The residue that set this site apart was an arginine, a positive charge lying among mostly nonpolar helix side chains, with several acidic residues around the rim. It belonged to the target, FliS from Bacillus sp. FJAT-27225, a chaperone that holds flagellin before export. The binder was an antibody Fv with a heavy chain (HC) and a light chain (LC).

Target sequence: MDIETLEELLLGNTGLLISLRMGDGVQQVKVSQIIEVIDHLSEEWAESESIPKKAANLFVDLYAAAYSTLGLYSEEEMIRIEDAVDKIMDSVRKCWSDKTV

Starting design: VH: QVQLVQSGAEVKKPGASVKVSCKASGYISRLDLISWVRQAPGQGLEWMGWILLYNGATSYNQKLQGRVTMTTDTSTSTAYMELRSLRSDDTAVYYCARNRFTGHISFDYWGQGTLVTVSS VL: DIVMTQSPDSLAVSLGERATINCKSSQSLYVSEYGINLLTWYQQKPGQPPKLLIYWASTRESGVPDRFSGSGSGTDFTLTISSLQAEDVAVYYCQSTRSVNLTFGQGTKLEIK

Here is the predicted structure of the unmutated complex.
């Protein structure tokens, strides 16, 4: 399922957050896959006034978990990780984005 | 309030294995880890590895890799640490502790400890 | 791996006096992006598991008396107990959280003189 796919991409044995904690850095293919799934879910939820609790549970700690690992990396690698996480969070925000007034 | 409750003391002979359990109760985030830390009598603390309760992902201290296996039972919120091919210098108190995956990533809750005695 | 070295190995301090414990890391624990040091202090009283005392070098865990303070940056850190009390008899450990393999100092035993 799409939310279960996102969960595997973030928290599976080679998931983004696990790889970051292991000192293995960030893989751009994984980042692209995560963004694609989140964007798809955002479109799926566009008609809804809510998102699933499972999605909220994955999103609430995503930024904090990724940023907690930065101390393992060089300044150059930190910049790449920050950029990747920022792009992922842009997609996360689409899931509950407000219309611009 | 998080509590970690460990299994009871064990007495083993060299060459045997031991499996220690750590049951978590209270709120545990999906991202939190259970770490295992041991302390030989009169000695300091040695980190053995961690396991993610959510899905069983692990990382082991290289010095113990090949002899240690950590597993989980998510239905009971229980982590296990098995140490194989025991030697007398494996005599220690074995602790489980919560290792935060976010924020200050420190061991904020500890189990009561399990004494494992390896004697010939 | 990051090696954590504490000094002294043991000390005795009179009640009400100041106790000072040092910790040195083989690599910098300072993360410039956040302006924090990834160093943690634990207290272990006799017969008990360790207890989290201070994280990020200087931030006290909730419930820790303010006579405990942490200081230092980079590779050199200090735990200070401003007025020693009887219940502070323990072994104190520093720990790095800046590497995948989490490492502890060897411990410093604090006794009442």
């Amino acid at each position: 399922m799409d939310i279960e796919t996102l969960e595997e991409l973030l928290l599976g044995n080679t998931g983004l957050l696990i790889s970051l904690r292991m000192g293995d850095g960030v893989q751009q293919v994984k980042v692209s896959q995560i963004i694609e799934v989140i964007d798809h879910l955002s479109e799926e939820w566009a008609e809804s006034e809510s998102i699933p609790k499972k999605a909220a549970n994955l999103f609430v700690d995503l930024y904090a978990a990724a940023y907690s690992t930065l101390g393992l990396y060089s300044e150059e690698e930190m910049i790449r990780i920050e950029d990747a996480v920022d792009k992922i969070m842009d997609s996360v925000r689409k899931c509950w984005s407000d219309k611009t007034v | 309030q998080v509590q970690l409750v460990q299994s009871g003391a064990e007495v083993k002979k060299p060459g045997a294995s031991v499996k220690v359990s750590c049951k978590a109760s209270g709120y545990i985030s999906r991202l939190d880890l259970i770490s295992w830390v041991r302390q030989a009598p009169g000695q300091g603390l040695e980190w053995m590895g961690w396991i993610l309760l959510y899905n069983g992902a692990t990382s082991y201290n290289q010095k113990l890799q090949g002899r240690v296996t950590m597993t989980t039972d998510t239905s009971t919120s229980t982590a296990y640490m098995e140490l194989r091919s025991l030697r007398s210098d494996d005599t220690a108190v074995y602790y489980c502790a919560r290792n935060r995956f976010t924020g200050h990533i420190s061991f904020d809750y500890w189990g009561q400890g399990t004494l494992v005695t390896v004697s010939s | 791996d990051i090696v954590m070295t504490q000094s002294p190995d043991s000390l005795a301090v009179s009640l009400g006096e100041r106790a000072t414990i040092n910790c040195k890391s083989s690599q910098s624990l300072y993360v410039s992006e956040y302006g924090i040091n990834l160093l943690t202090w634990y207290q272990q009283k006799p017969g008990q598991p360790p207890k989290l005392l201070i994280y990020w070098a200087s931030t006290r865990e909730s419930g820790v008396p303010d006579r405990f303070s942490g200081s230092g940056s980079g590779t050199d850190f200090t735990l200070t107990i401003s007025s020693l009390q009887a219940e502070d008899v323990a072994v104190y450990y520093c720990q790095s959280t800046r590497s995948v393999n989490l490492t502890f100092g060897q411990g410093t035993k604090l006794e009442i003189k």

Numbering ran sequentially along each chain. The complexes and the binding outcomes alike were computed, not measured, so every effect below is a prediction.

The arginine was the target's Arg21. In the starting design, HC Asn99 hydrogen-bonded to it and HC Phe101 packed against it, also reaching the target's Leu17 and Ala65. HC Arg30 paired with the target's Glu7, while the light chain covered the stretch from Gly71 to Glu82. Each candidate was compared with the working design, the best one so far.

## HC p.Asn55Ser

HC Asn55, in CDR-H2, used its side chain to hydrogen-bond to the backbone of the target's Leu11. The replacement was a shorter polar residue.

Predicted binding was improved, and the serine was carried forward. Ser55 kept the same hydrogen bond, while nearby HC Tyr54 lost its own to the target's Glu7. These contacts did not explain the gain.

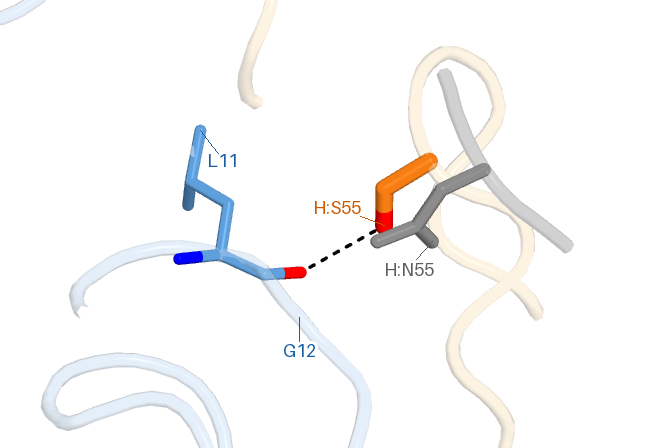
HC p.Asn55Ser beside the target's Leu11 and Gly12, with the old side chain in gray, the new one in orange and the target's residues in blue. Each close-up shows one of several predicted models, with close polar atoms joined by dashes; the description keeps to bonds found in a majority of the models.

## HC p.Ala57Met

HC Ala57, further along CDR-H2, packed its small side chain on the target's Ile18. Methionine offered a longer, flexible nonpolar one.

This candidate was less likely to bind, by the model, and the working design stood. Met57 packed on the target's Glu7, Glu8 and Leu11 instead, and the whole binder shifted. HC Phe101 lost its packing on the target's Leu17 and Arg21. The added bulk probably did not fit where alanine had sat.

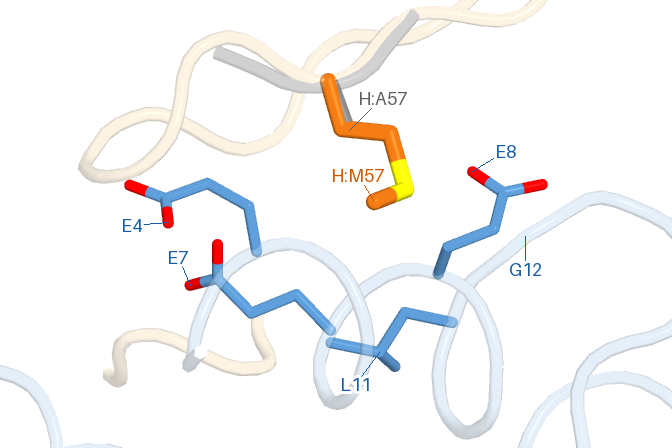
HC p.Ala57Met near the target's Glu4, Glu7, Glu8, Leu11 and Gly12, with the old binder laid onto the new pose.

## HC p.Tyr54Met

HC Tyr54, also in CDR-H2, had no steady contact with the target in the working design. The replacement exchanged an aromatic ring with a hydroxyl for a flexible nonpolar chain.

Predicted binding was reduced, so tyrosine stayed. Yet Met54 packed on the target's Leu11, and HC Ala57 gained a contact with the target's Asn13. The contacts left the loss unexplained.

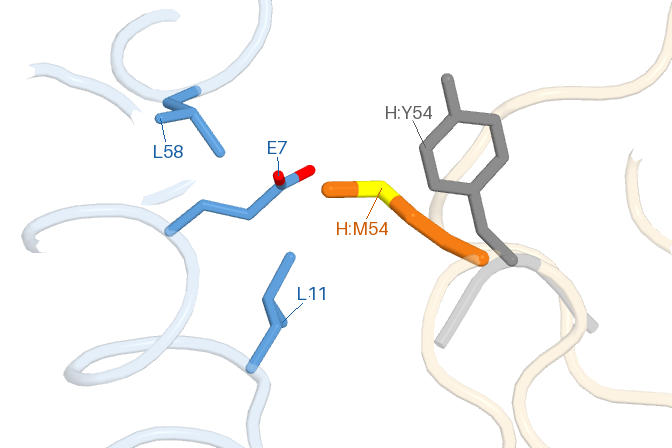
HC p.Tyr54Met near the target's Glu7, Leu11 and Leu58.

## HC p.Arg30Gly, p.Leu31Ala and p.Ile105Trp

Three replacements were made together. In CDR-H1, HC Arg30 formed a salt bridge with the target's Glu7, and HC Leu31 packed on its Leu11 and Asp61. In CDR-H3, HC Ile105 packed on the target's Arg21.

The candidate was expected to be a much weaker binder and was set aside. Gly30 and Ala31 made no steady contacts, whereas Trp105 packed on the target's Arg21, Ser68, Thr69 and Leu72. Stripping two side chains from CDR-H1 probably cost more than the tryptophan returned, though the three effects could not be separated.

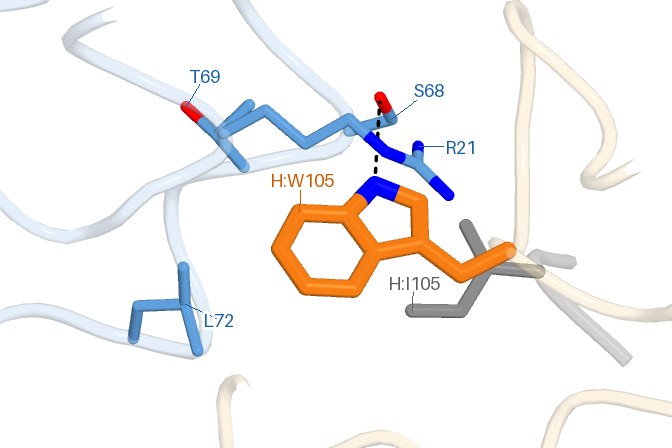
HC p.Ile105Trp near the target's Arg21, Ser68, Thr69 and Leu72.

## HC p.Leu33Phe

HC Leu33, in CDR-H1, made only slight contact with the target's Arg21. Phenylalanine put an aromatic ring there.

Predicted binding was essentially unchanged, and leucine was retained. Phe33 touched Arg21 just as lightly, which fits the flat result.

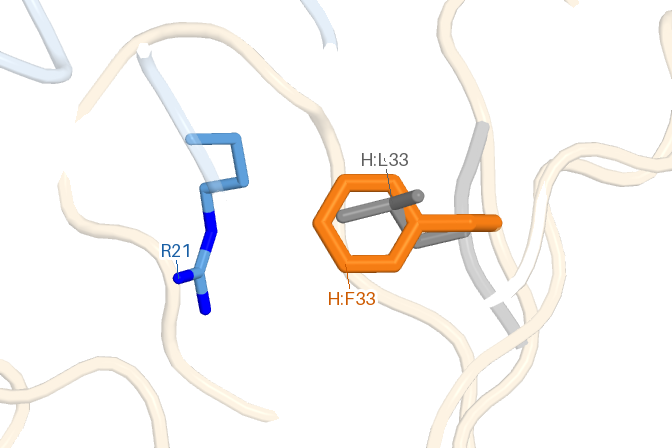
HC p.Leu33Phe beside the target's Arg21.

## LC p.Val100Leu

LC Val100, in CDR-L3, packed on the target's Met22 and Leu72. Leucine was also nonpolar, but larger.

By the model, this candidate was less likely to bind; valine remained. Leu100 held Met22 but lost Leu72, and HC Gly103 lost its backbone hydrogen bond to the target's Ser68. The extra size may have suited this spot poorly.

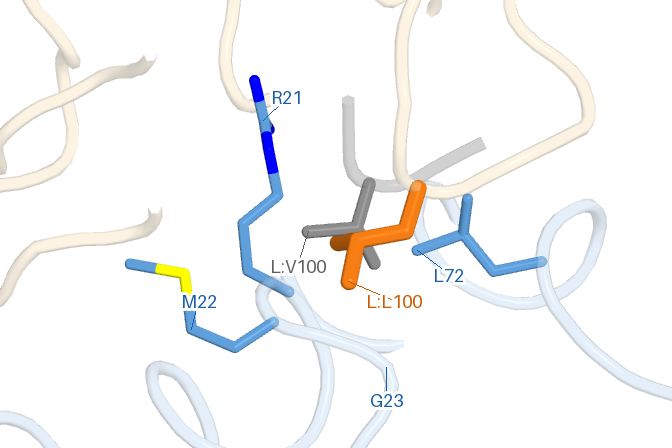
LC p.Val100Leu near the target's Arg21, Met22, Gly23 and Leu72.

## HC p.Asn99Glu with LC p.Glu33Leu and p.Tyr34Lys

These three replacements all involved charge. HC Asn99, in CDR-H3, now only grazed the target's Arg21. In CDR-L1, LC Glu33 packed on the target's Met78 but lay near its Glu75, a like charge. LC Tyr34 packed on the target's Tyr67 and Leu70 and hydrogen-bonded to the backbone of Tyr67.

The candidate was expected to be a stronger binder, and all three replacements entered the working design. Glu99 formed a salt bridge with Arg21, and Lys34 formed one with the target's Glu82 while still packing on Tyr67. Leu33 packed on Glu75, Met78 and Ile79. Better charge matching probably helped, but the gain belonged to the set.

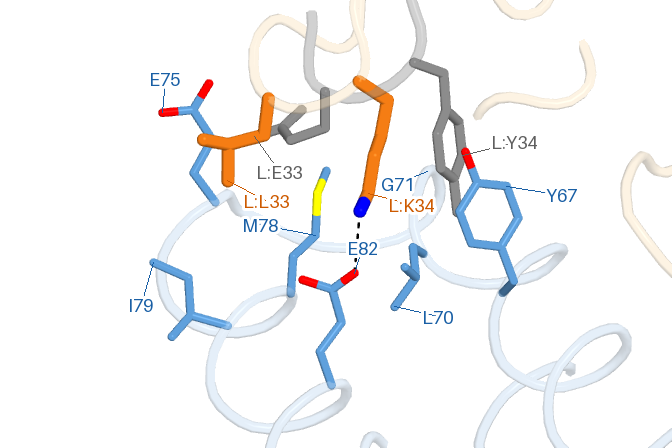
LC p.Tyr34Lys and p.Glu33Leu near the target's Tyr67, Leu70, Gly71, Glu75, Met78, Ile79 and Glu82.

## HC p.Ser29Lys and p.Arg30Tyr with LC p.Ser99Ile

HC Ser29, in CDR-H1, lightly touched the target's Asp61; its neighbor HC Arg30 held the salt bridge with Glu7. LC Ser99, in CDR-L3, brushed the target's Leu72.

Predicted binding was reduced, and none of the three was kept. Tyr30 hydrogen-bonded to Glu7 and packed on the target's Leu11 and Asn57, while Lys29 and Ile99 touched their neighbors no more than before. Contacts in CDR-H3 were rearranged too, and nothing singled out a cause.

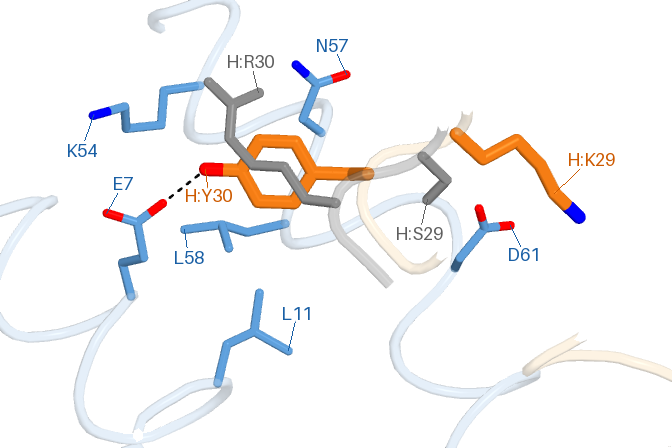
HC p.Arg30Tyr and p.Ser29Lys near the target's Glu7, Leu11, Lys54, Asn57, Leu58 and Asp61.

## HC p.Arg30Phe and p.Thr102Ile with LC p.Leu102Ile

HC Arg30 again began with its salt bridge to the target's Glu7. HC Thr102, in CDR-H3, packed on the target's Asp61, and LC Leu102, in CDR-L3, barely met Arg21.

The model saw no real change in binding, and the working design was left alone. Phe30 gave up the salt bridge but packed on the target's Asn57 and Leu58. Ile102 of HC kept Asp61 and added Ala64 and Ala65; Ile102 of LC made no steady contact. New nonpolar packing may have offset the lost charge pair.

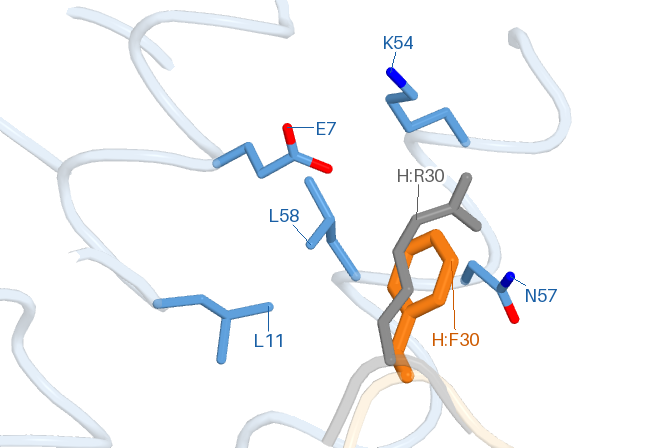
HC p.Arg30Phe near the target's Glu7, Leu11, Lys54, Asn57 and Leu58.

## HC p.Ser55Pro with LC p.Val100Thr

HC Ser55 held its side-chain hydrogen bond to the backbone of the target's Leu11. LC Val100 packed on the target's Met22, and its backbone hydrogen-bonded to Arg21.

This pair was expected to make a weaker binder and was not adopted. Pro55 packed on Leu11 without the hydrogen bond, since its side chain has no polar group to form one. Thr100 packed on Met22 and Leu72 but lost the backbone bond to Arg21. LC Lys34 also lost its salt bridge with the target's Glu82. Any of these losses could have contributed.

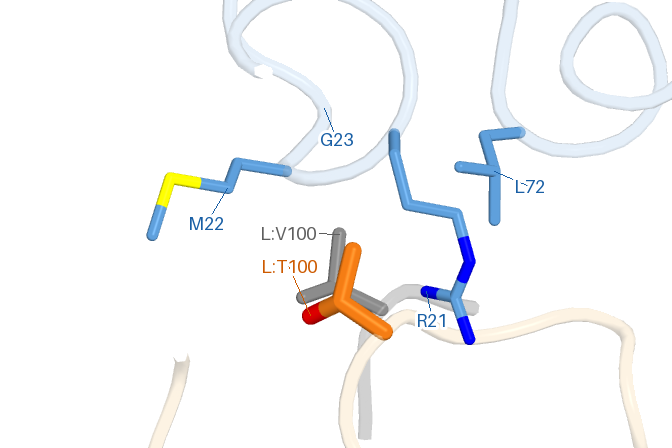
LC p.Val100Thr near the target's Arg21, Met22, Gly23 and Leu72.

## HC p.Phe101Ser with LC p.Val100Glu

HC Phe101, in CDR-H3, packed on the target's Leu17, Arg21, Ala65 and Thr69, and its backbone hydrogen-bonded to Ser68. LC Val100 had the same contacts as before.

Predicted binding was greatly reduced; both original residues stayed. Ser101 kept only the backbone bond, while Glu100 retained Val100's listed contacts. Serine was probably too small and polar to replace the ring's packing, although the glutamate's share remained unknown.

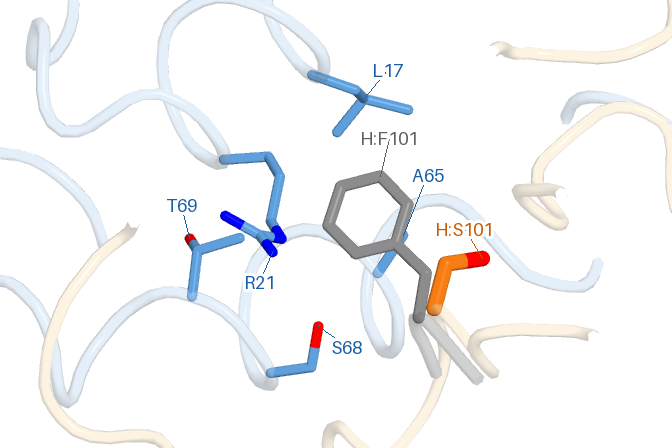
HC p.Phe101Ser near the target's Leu17, Arg21, Ala65, Ser68 and Thr69.

## LC p.Ser32Pro

LC Ser32, in CDR-L1, hydrogen-bonded to the target's Glu75. Proline could not supply that side-chain bond.

Binding was predicted to be about the same, and serine was kept. Pro32 only grazed Glu75, so the lost hydrogen bond seemed to matter little.

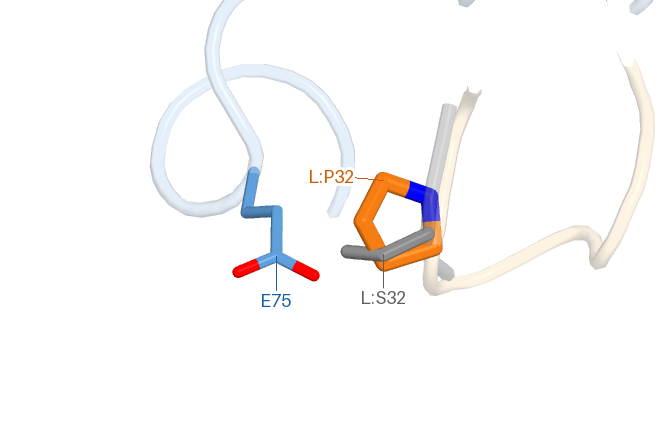
LC p.Ser32Pro beside the target's Glu75.

## HC p.Arg30Leu with LC p.Arg98Ala

HC Arg30 still paired with the target's Glu7. LC Arg98, in CDR-L3, reached the backbone of the target's Gly71 with a side-chain hydrogen bond.

Neither a stronger nor a weaker binder was expected, and both arginines remained. Leu30 packed on the target's Leu11, Asn57 and Leu58, while Ala98 barely met Gly71 and Leu72. Nonpolar packing by Leu30 may have balanced the lost polar contacts.

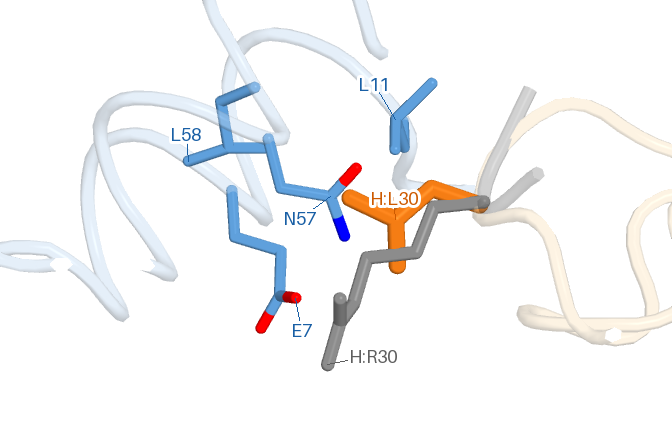
HC p.Arg30Leu near the target's Glu7, Leu11, Asn57 and Leu58.

## HC p.Leu31Ile

HC Leu31 packed on the target's Leu11 and Asp61. Isoleucine kept the size and nonpolar character but changed the branching.

Predicted binding was unchanged, and leucine stayed. Ile31 packed on the same two residues, as its similar chemistry would suggest.

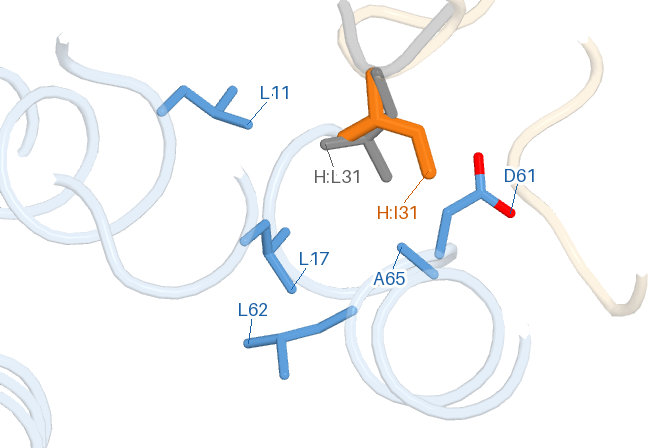
HC p.Leu31Ile near the target's Leu11, Leu17, Asp61, Leu62 and Ala65.

## HC p.Leu31Tyr with LC p.Leu38Phe

The same HC Leu31 was exchanged for a larger aromatic residue with a hydroxyl. Alongside it, LC Leu38, in CDR-L1, which packed on the target's Gly71, became phenylalanine.

The candidate was more likely to bind, by the model, and both replacements joined the working design. Tyr31 packed on the target's Leu11, Leu17, Leu58, Asp61, Leu62 and Ala65, and hydrogen-bonded to the backbone of Leu58. Phe38 still packed on Gly71. The wider reach of Tyr31 was the likelier source of the gain, but the pair was not tested apart.

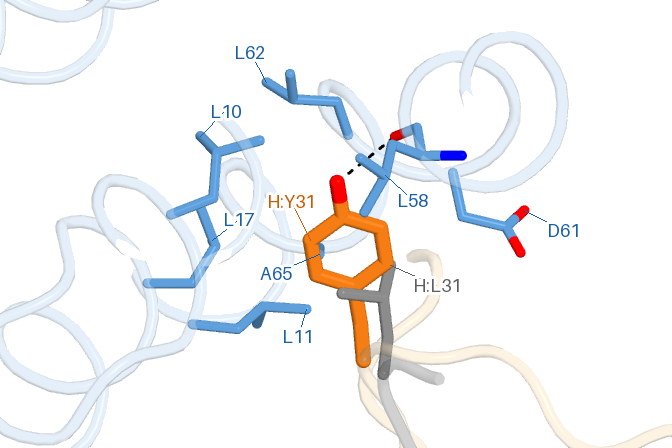
HC p.Leu31Tyr near the target's Leu10, Leu11, Leu17, Leu58, Asp61, Leu62 and Ala65.

## HC p.Leu33Phe, p.Leu52Phe and p.Tyr54Met

HC Leu33 now packed on the target's Arg21, and HC Leu52, in CDR-H2, packed on its Leu11 and Ile18. HC Tyr54 still had no steady contact.

Predicted binding held level, and the working design was not altered. Phe33 added Ile18, Phe52 kept both its contacts, and Met54 made none. HC Ser55 exchanged its bond to the Leu11 backbone for one to the target's Asn13. Gains and losses may have canceled.

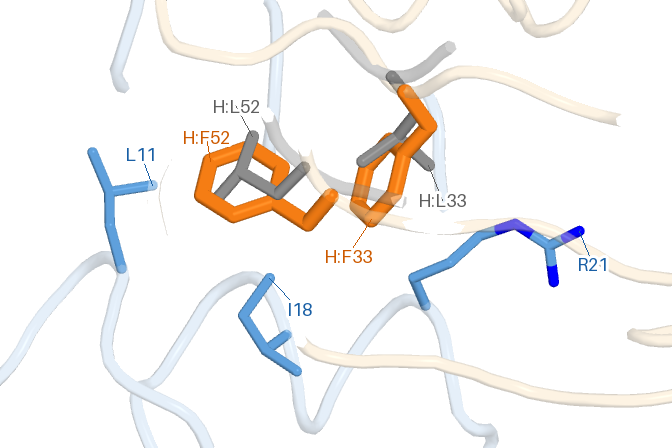
HC p.Leu52Phe and p.Leu33Phe near the target's Leu11, Ile18 and Arg21.

## The design that remained

The best design was therefore the one carrying HC Tyr31, Ser55 and Glu99 with LC Leu33, Lys34 and Phe38. It was expected to be a much stronger binder than the start.

Final design: VH: QVQLVQSGAEVKKPGASVKVSCKASGYISRYDLISWVRQAPGQGLEWMGWILLYSGATSYNQKLQGRVTMTTDTSTSTAYMELRSLRSDDTAVYYCARERFTGHISFDYWGQGTLVTVSS VL: DIVMTQSPDSLAVSLGERATINCKSSQSLYVSLKGINFLTWYQQKPGQPPKLLIYWASTRESGVPDRFSGSGSGTDFTLTISSLQAEDVAVYYCQSTRSVNLTFGQGTKLEIK

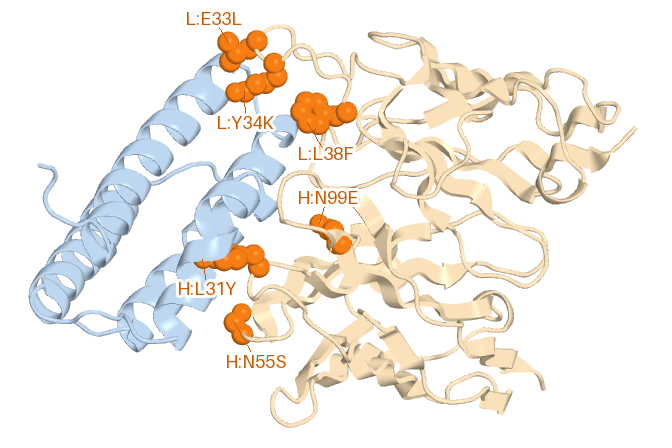
The whole final complex, with the target in pale blue, the binder in pale orange and the side chains that differ from the start as orange spheres.

## What this target wanted from a binder

The predictions favored a nonpolar core with matched charges around it. At HC 101, a large aromatic side chain appeared important for the groove around the target's Leu17, Arg21 and Ala65, though its loss was tested only alongside another edit. At HC 31, tyrosine looked best, leucine and isoleucine were equivalent, and alanine appeared only in a badly losing set.

An acid at HC 99 facing Arg21, a base at LC 34 facing Glu82 and a nonpolar residue at LC 33 were favored as a group. At LC 100, valine was the safest choice: leucine alone was worse, and threonine and glutamate appeared only in losing pairs. HC 57 favored a small residue over methionine, and HC 55 favored serine over asparagine, with proline doubtful.

Other positions were more forgiving. HC 30 accepted arginine or, within mixed sets, phenylalanine or leucine. HC 33 accepted phenylalanine, and LC 32 accepted proline. Methionine at HC 54 hurt alone but not in a later set, so its effect depended on context. The predictions advised against bulk at HC 57, against stripping CDR-H1 of its side chains, and against leaving like charges facing the acidic rim.